Mutating a nanobody against a nucleotidyltransferase family protein

The target was a nucleotidyltransferase family protein, or possibly one domain of it, from an unclassified member of the Elusimicrobiota. The site combined a helical stretch with a neighbouring strand and loops, offering both hydrophobic and polar groups.

Target sequence: MTAANPYLALIRELRRKRVRFLLVGVFGINHYAPGPAFAFSTLDCDILVEPDLKNLFSALRILAAAGYSLETNGEPLGKPDLWLAERIIRNKASVGAIKDKAAQVDILTRVAGYSFAKLYAGRRLFRAAGMSVPVASLAQLLESKRICGRKKDLEFLRIYKARLGNVK

Starting nanobody: QVQLVETGGGLVQAGGSLRLSCATSGFLFFRLNGGWYRQAPGKERELVASISPEGSTNYADSVKGRFTISRDNAKNTISLEMNSLKPDDTAVYYCNIKYPKRPGFNNWGQGTQVTVSS

Structures and binding outcomes alike were computed predictions, not measurements. Residues are numbered sequentially along each chain, without an antibody numbering scheme.

In the starting model, the binder's CDR1 lay against the target's helix around Trp83 to Asn91 and reached the loop from Thr72 to Leu77, which CDR3 also touched. Framework residues added hydrogen bonds. Each step mutated the current lead, initially this starting design, and was compared with it.

In step 1, scoring F27R suggested poorer binding to the target. The binder's Phe27 in CDR1 had hydrogen-bonded to target Asn91 through its backbone. Arginine has the same backbone, so that bond does not explain the loss, and the variant could not be placed reliably. The mutation was dropped.

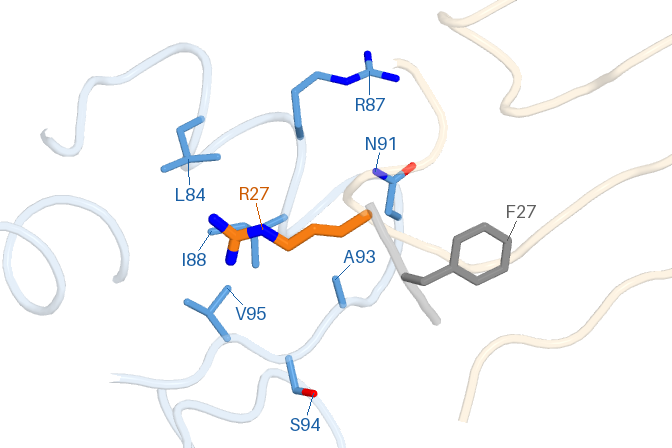
F27R is overlaid on the earlier pose near target Ile88 and Asn91, with the old side chain gray, the new one orange and target residues blue. The close-ups each come from a single predicted structure, whose polar contacts are dashed; the description keeps to bonds found in a majority of the models.

In step 2, the binder was altered by F27S/Y99T, and its predicted grip was greatly loosened. Both positions lost an aromatic ring, including that of Tyr99 in CDR3, which had rested against target Asn73 and Glu75. Threonine may have been too short to replace it, but the pose was uncertain and neither mutation could be blamed alone. Both were discarded.

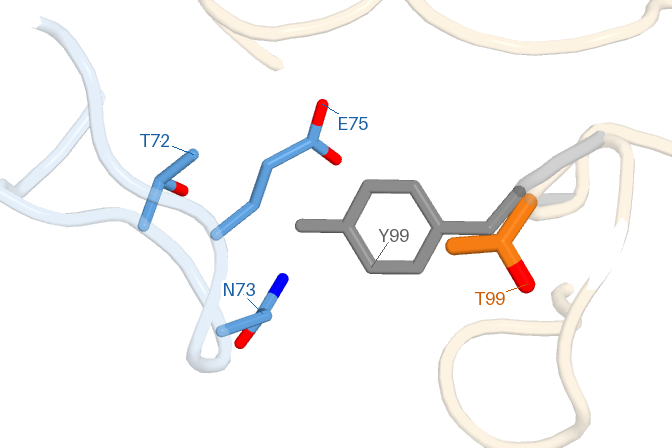
Y99T is overlaid on the earlier pose beside target Thr72, Asn73 and Glu75.

Step 3 examined F30M, which diminished predicted binding and was not kept. The binder's Phe30 had packed against target Trp83. No dependable pose emerged for the variant, but a flexible methionine plausibly matched the flat tryptophan less well than another ring did.

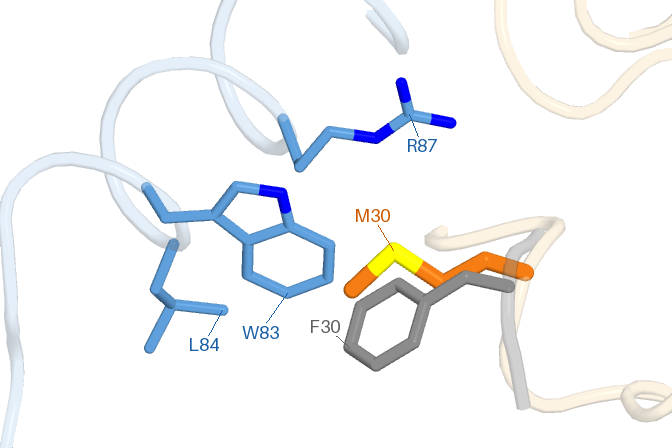
F30M is shown with target Trp83, Leu84 and Arg87.

In step 4, modelled binding under F29Q/F30V was severely impaired, so the lead stood. The binder's Phe29 had only grazed target Asn91, while valine at 30 removed the ring that met target Trp83. This fitted the previous result, although the paired mutations and an unresolved pose left the cause open.

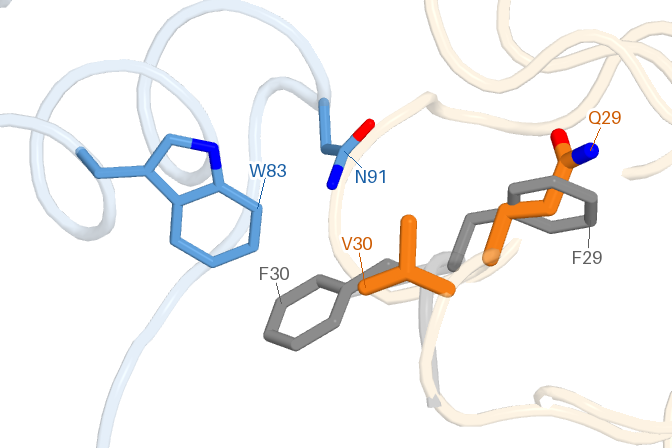
F29Q/F30V is overlaid on the earlier pose near target Trp83 and Asn91.

F27Q, in step 5, was likely a major setback and was rejected. Glutamine could in principle keep the backbone bond to target Asn91, yet the complex lost any well-defined arrangement. Two single mutations now suggested that the Phe27 ring mattered, perhaps by holding CDR1 in shape.

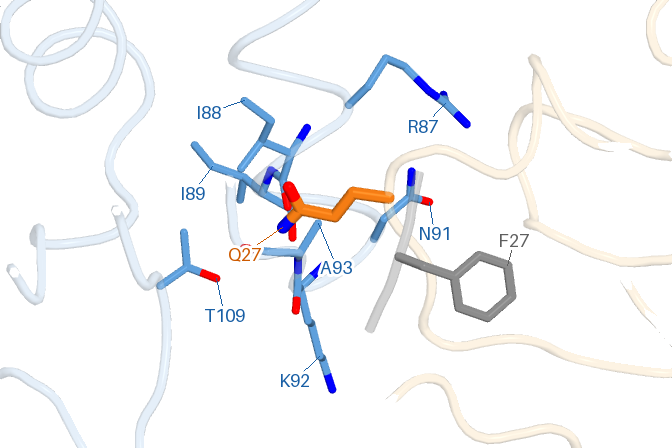
F27Q is overlaid on the earlier pose near target Ile88, Asn91 and Lys92.

When step 6 put R102Y into the binder, predicted affinity fell. Arg102 in CDR3 had donated a hydrogen bond to the backbone of target Gly74. A bulky, rigid tyrosine may have suited that polar loop poorly, though its position could not be established. Arginine stayed.

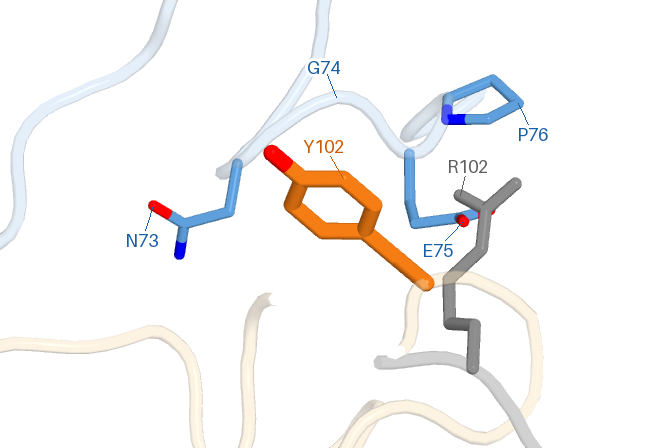
R102Y is shown with target Asn73, Gly74, Glu75 and Pro76.

In step 7, scoring G26N suggested much poorer binding, and the mutation was set aside. The binder's Gly26 had formed a backbone-to-backbone hydrogen bond with target Asn91. The variant gave no trustworthy pose, but such a close approach may depend on glycine's small size and conformational freedom.

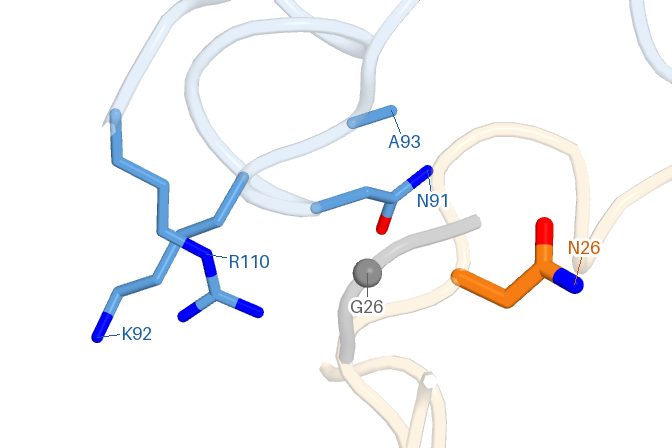
G26N is overlaid on the earlier pose near target Asn91, Lys92 and Arg110.

In step 8, the binder was altered by L32Y, and its predicted grip tightened. Leu32 in CDR1 had made no lasting contact, whereas tyrosine hydrogen-bonded to target Asn73. The binder's Phe30 also gained packing against target Arg87, while its Leu28 lost packing with target Asn91 and its Tyr99 with target Asn73. A longer side chain with a polar tip probably bridged a gap that leucine had left open. This variant became the current lead.

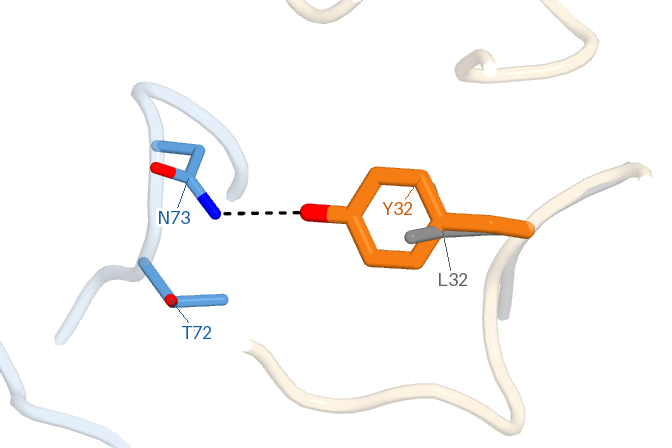
L32Y is shown with target Thr72 and Asn73.

Step 9 examined P53Y/Y99R, which left predicted binding essentially unaffected. Position 53 in CDR2 had no stable target contact before or after. Arg99 kept tyrosine's packing against target Glu75, formed a salt bridge with it, and hydrogen-bonded to the backbone of target Asn73. Meanwhile the binder's Leu28 traded target Leu77 for Asn91. The new polar contacts brought no net gain in this pair, and the current lead was retained.

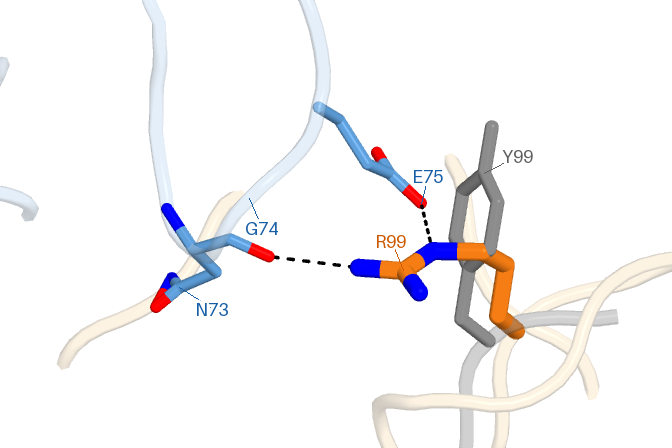
Y99R is shown with target Asn73, Gly74 and Glu75.

In step 10, modelled binding under R102N/G104D was improved. In the current lead, Arg102 had only brushed target Glu75; the shorter Asn102 hydrogen-bonded to target Asn73. Position 104, also in CDR3, showed no consistent contact in this comparison. Elsewhere, the binder's Ser25 gained a hydrogen bond to target Arg110, its Arg31 a salt bridge to target Glu75, and its Tyr99 packing on target Asn73. The binder's Leu28, Arg31 and Phe105 lost contacts with target Thr72, Pro76 and Asn73, respectively. A compact amide may have suited the polar loop, but neither mutation was tested alone. Both were carried forward.

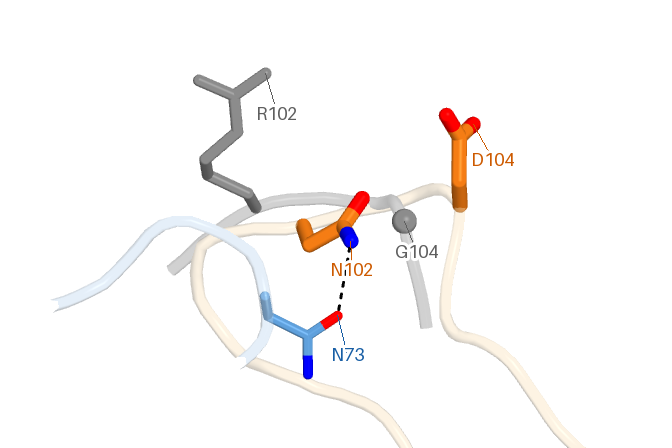
R102N/G104D is shown near target Asn73, with the old binder overlaid on the new pose.

F29N/R31T, in step 11, was likely a large setback and was not adopted. The binder's Phe29 had made only a glancing contact with target Asn91, but its Arg31 had paired with target Glu75. Threonine has neither the reach nor the charge for that role. With no reliable pose, an effect of losing the Phe29 ring remained equally possible.

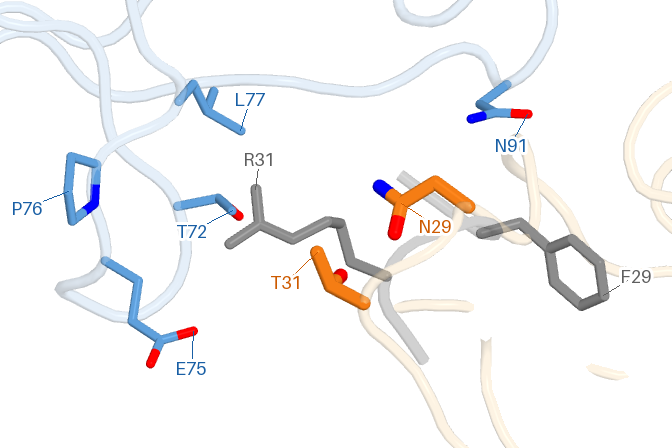
F29N/R31T is overlaid on the earlier pose near target Glu75, Pro76 and Asn91.

When step 12 put F27M/L28V into the binder, predicted affinity fell sharply, and the lead was unchanged. The binder's Leu28 had nestled among target Leu77, Arg87, Ile88 and Ala93. The shorter valine might have underfilled this largely hydrophobic pocket, but the Phe27 ring was also gone and the variant's placement was unclear.

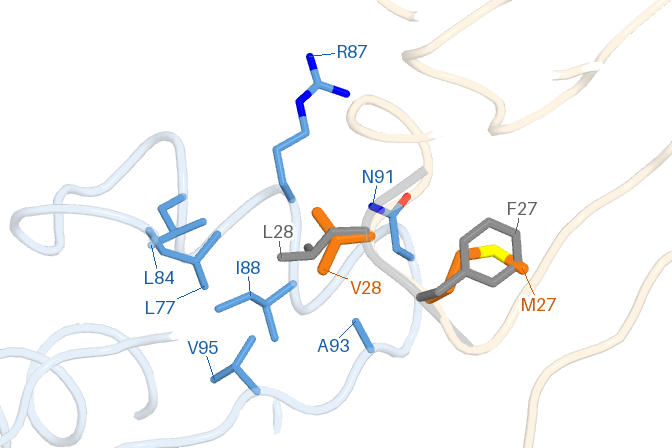
F27M/L28V is overlaid on the earlier pose near target Leu77, Ile88 and Ala93.

In step 13, scoring F27L/L28Y suggested far poorer binding, and both mutations were dropped. Position 27 stayed hydrophobic but lost its ring, while tyrosine brought bulk and a hydroxyl to the pocket that Leu28 had occupied. Either could have disturbed CDR1, and no convincing pose was found to distinguish them.

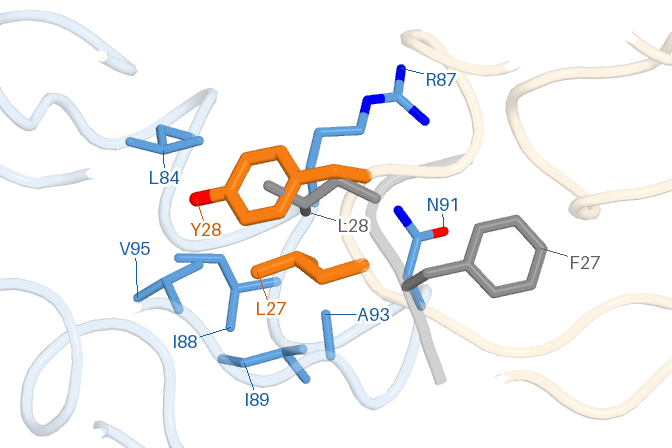
F27L/L28Y is overlaid on the earlier pose near target Arg87, Ile88 and Val95.

In step 14, the binder was altered by L28F/F105L, and its predicted grip was much weakened. Phe105 in CDR3 had scarcely touched target Asn73, so suspicion fell on Leu28, whose pocket may not have accommodated a ring. The pose was uncertain, however, and Phe105 could have supported the binder's own structure. Neither mutation was kept.

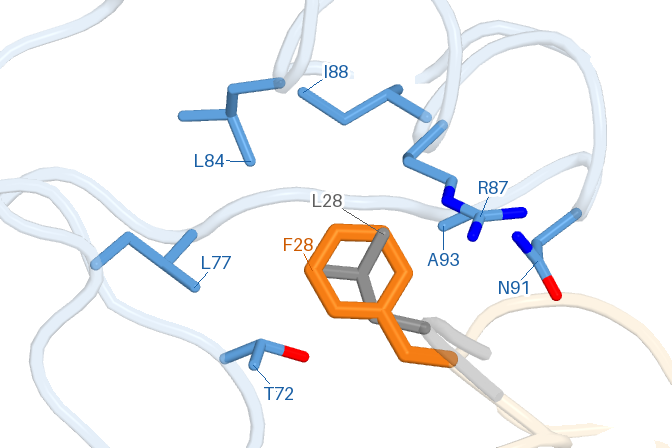
L28F is shown with target Thr72, Leu77, Ile88 and Ala93.

Step 15 examined G34P/N58E, which enhanced predicted binding. Neither position 34 in CDR1 nor 58 in CDR2 held a target contact before or after. The binder's Leu28 regained target Thr72, and its Arg31 exchanged the salt bridge to target Glu75 for packing on Leu77 and a hydrogen bond to the Pro76 backbone. The binder's Tyr32 lost a hydrogen bond to target Asn73, and its Tyr99 lost packing there. These shifts do not clearly explain the gain, although proline may have stiffened the end of CDR1. The pair entered the current lead.

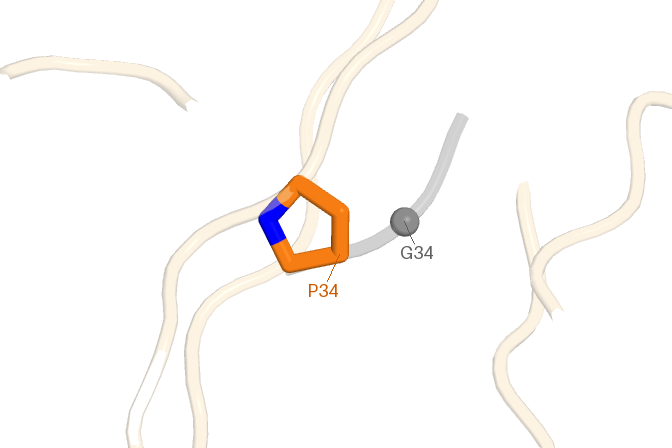
G34P is shown with no target residue close enough to be drawn.

In step 16, modelled binding under G26Y/F27T was badly impaired, so both were rejected. Both original residues had bonded to target Asn91 through their backbones. The variant could not be positioned with confidence, but crowding position 26 and removing the ring at 27 echoed the earlier single mutations.

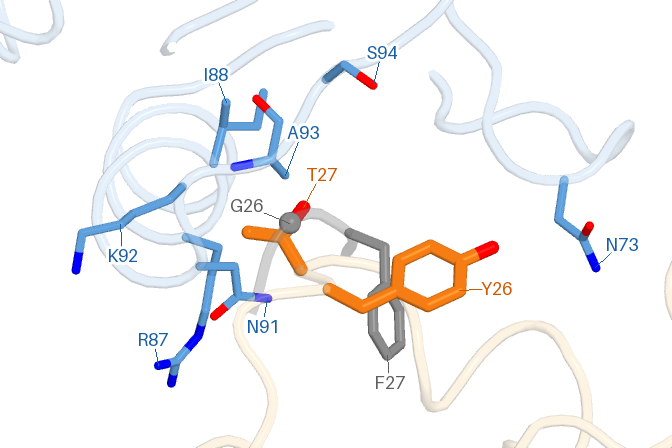
G26Y/F27T is overlaid on the earlier pose near target Ile88, Asn91 and Lys92.

K101N/N107Q, in step 17, was likely a serious setback and was discarded. Lys101 in CDR3 had packed against target Asn73 and bonded to it through its own backbone, whereas Asn101 lay against target Glu75 instead. Position 107 lost a marginal contact with target Arg150. The binder's Tyr32 also lost its packing and hydrogen bond with target Thr72, and its Leu28 lost target Val95. The pair seems to have unsettled CDR1 as well as CDR3.

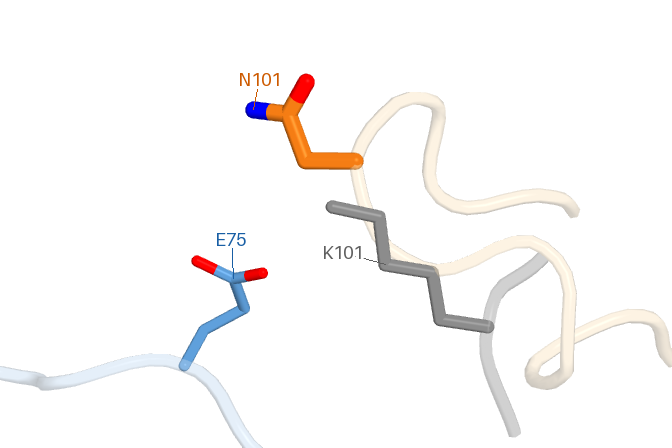
K101N is shown near target Glu75, with the old binder overlaid on the new pose.

When step 18 put L28E into the binder, predicted affinity fell steeply, and leucine was retained. Leu28 had been surrounded by target Thr72, Leu77, Arg87, Ile88, Ala93 and Val95. Glutamate yielded no credible pose, probably because burying a charge among mostly nonpolar groups is costly. This single mutation gave the clearest evidence that the leucine itself mattered.

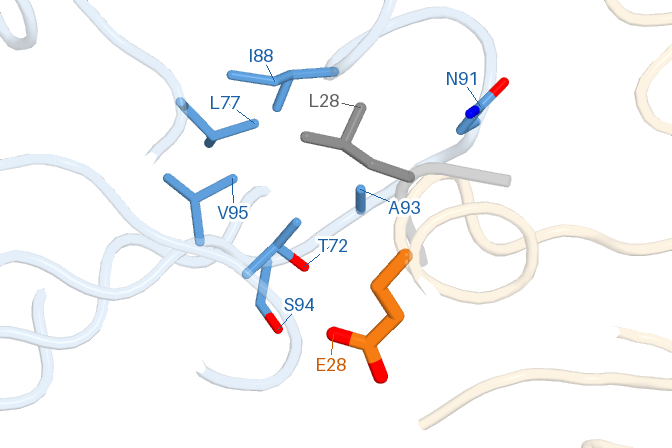
L28E is overlaid on the earlier pose near target Leu77, Ile88, Ala93 and Val95.

The best design overall came from step 15 and carried L32Y/G34P/N58E/R102N/G104D. It was predicted to bind far better than the starting nanobody, with moderate confidence in the interface. In its final model, the binder's Tyr32 hydrogen-bonded to target Thr72 and the Asn73 backbone. Its Asp104 formed a salt bridge with target Arg150, which had not been evident when that mutation was introduced, while its Asn102 no longer showed a clear contact.

Final nanobody: QVQLVETGGGLVQAGGSLRLSCATSGFLFFRYNPGWYRQAPGKERELVASISPEGSTEYADSVKGRFTISRDNAKNTISLEMNSLKPDDTAVYYCNIKYPKNPDFNNWGQGTQVTVSS

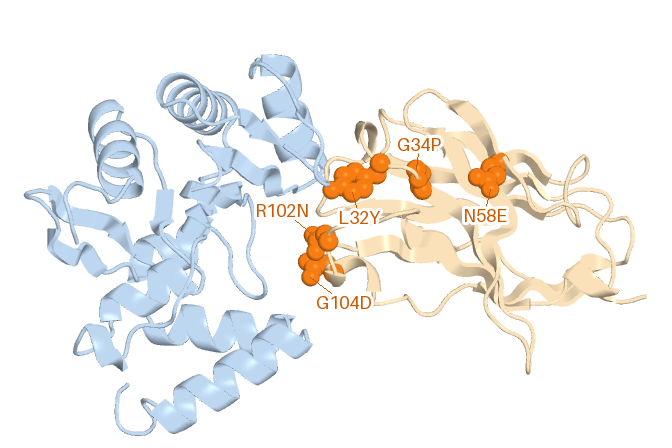
The whole final complex is shown with the target pale blue, the binder pale orange and side chains that differ from the start as orange spheres.

For this target, the predictions favored an interface carried by CDR1. They favored glycine at binder position 26 and phenylalanine at 27, with their backbones bonded to target Asn91, a medium-sized aliphatic leucine at 28 in the pocket around target Leu77 and Ile88, and an aromatic ring at 30 against target Trp83. The target's Thr72 to Glu75 loop appeared to prefer side chains combining reach with polarity, most clearly Tyr32, with Arg31 and Lys101 supported only by paired mutations. Asn102 with Asp104, and Pro34 with Glu58, were favored as pairs. The changes to avoid were a side chain at 26, loss of the rings at 27 or 30, tyrosine at 102, and a negative charge at 28, where smaller or bulkier residues also fared poorly in combination with other mutations.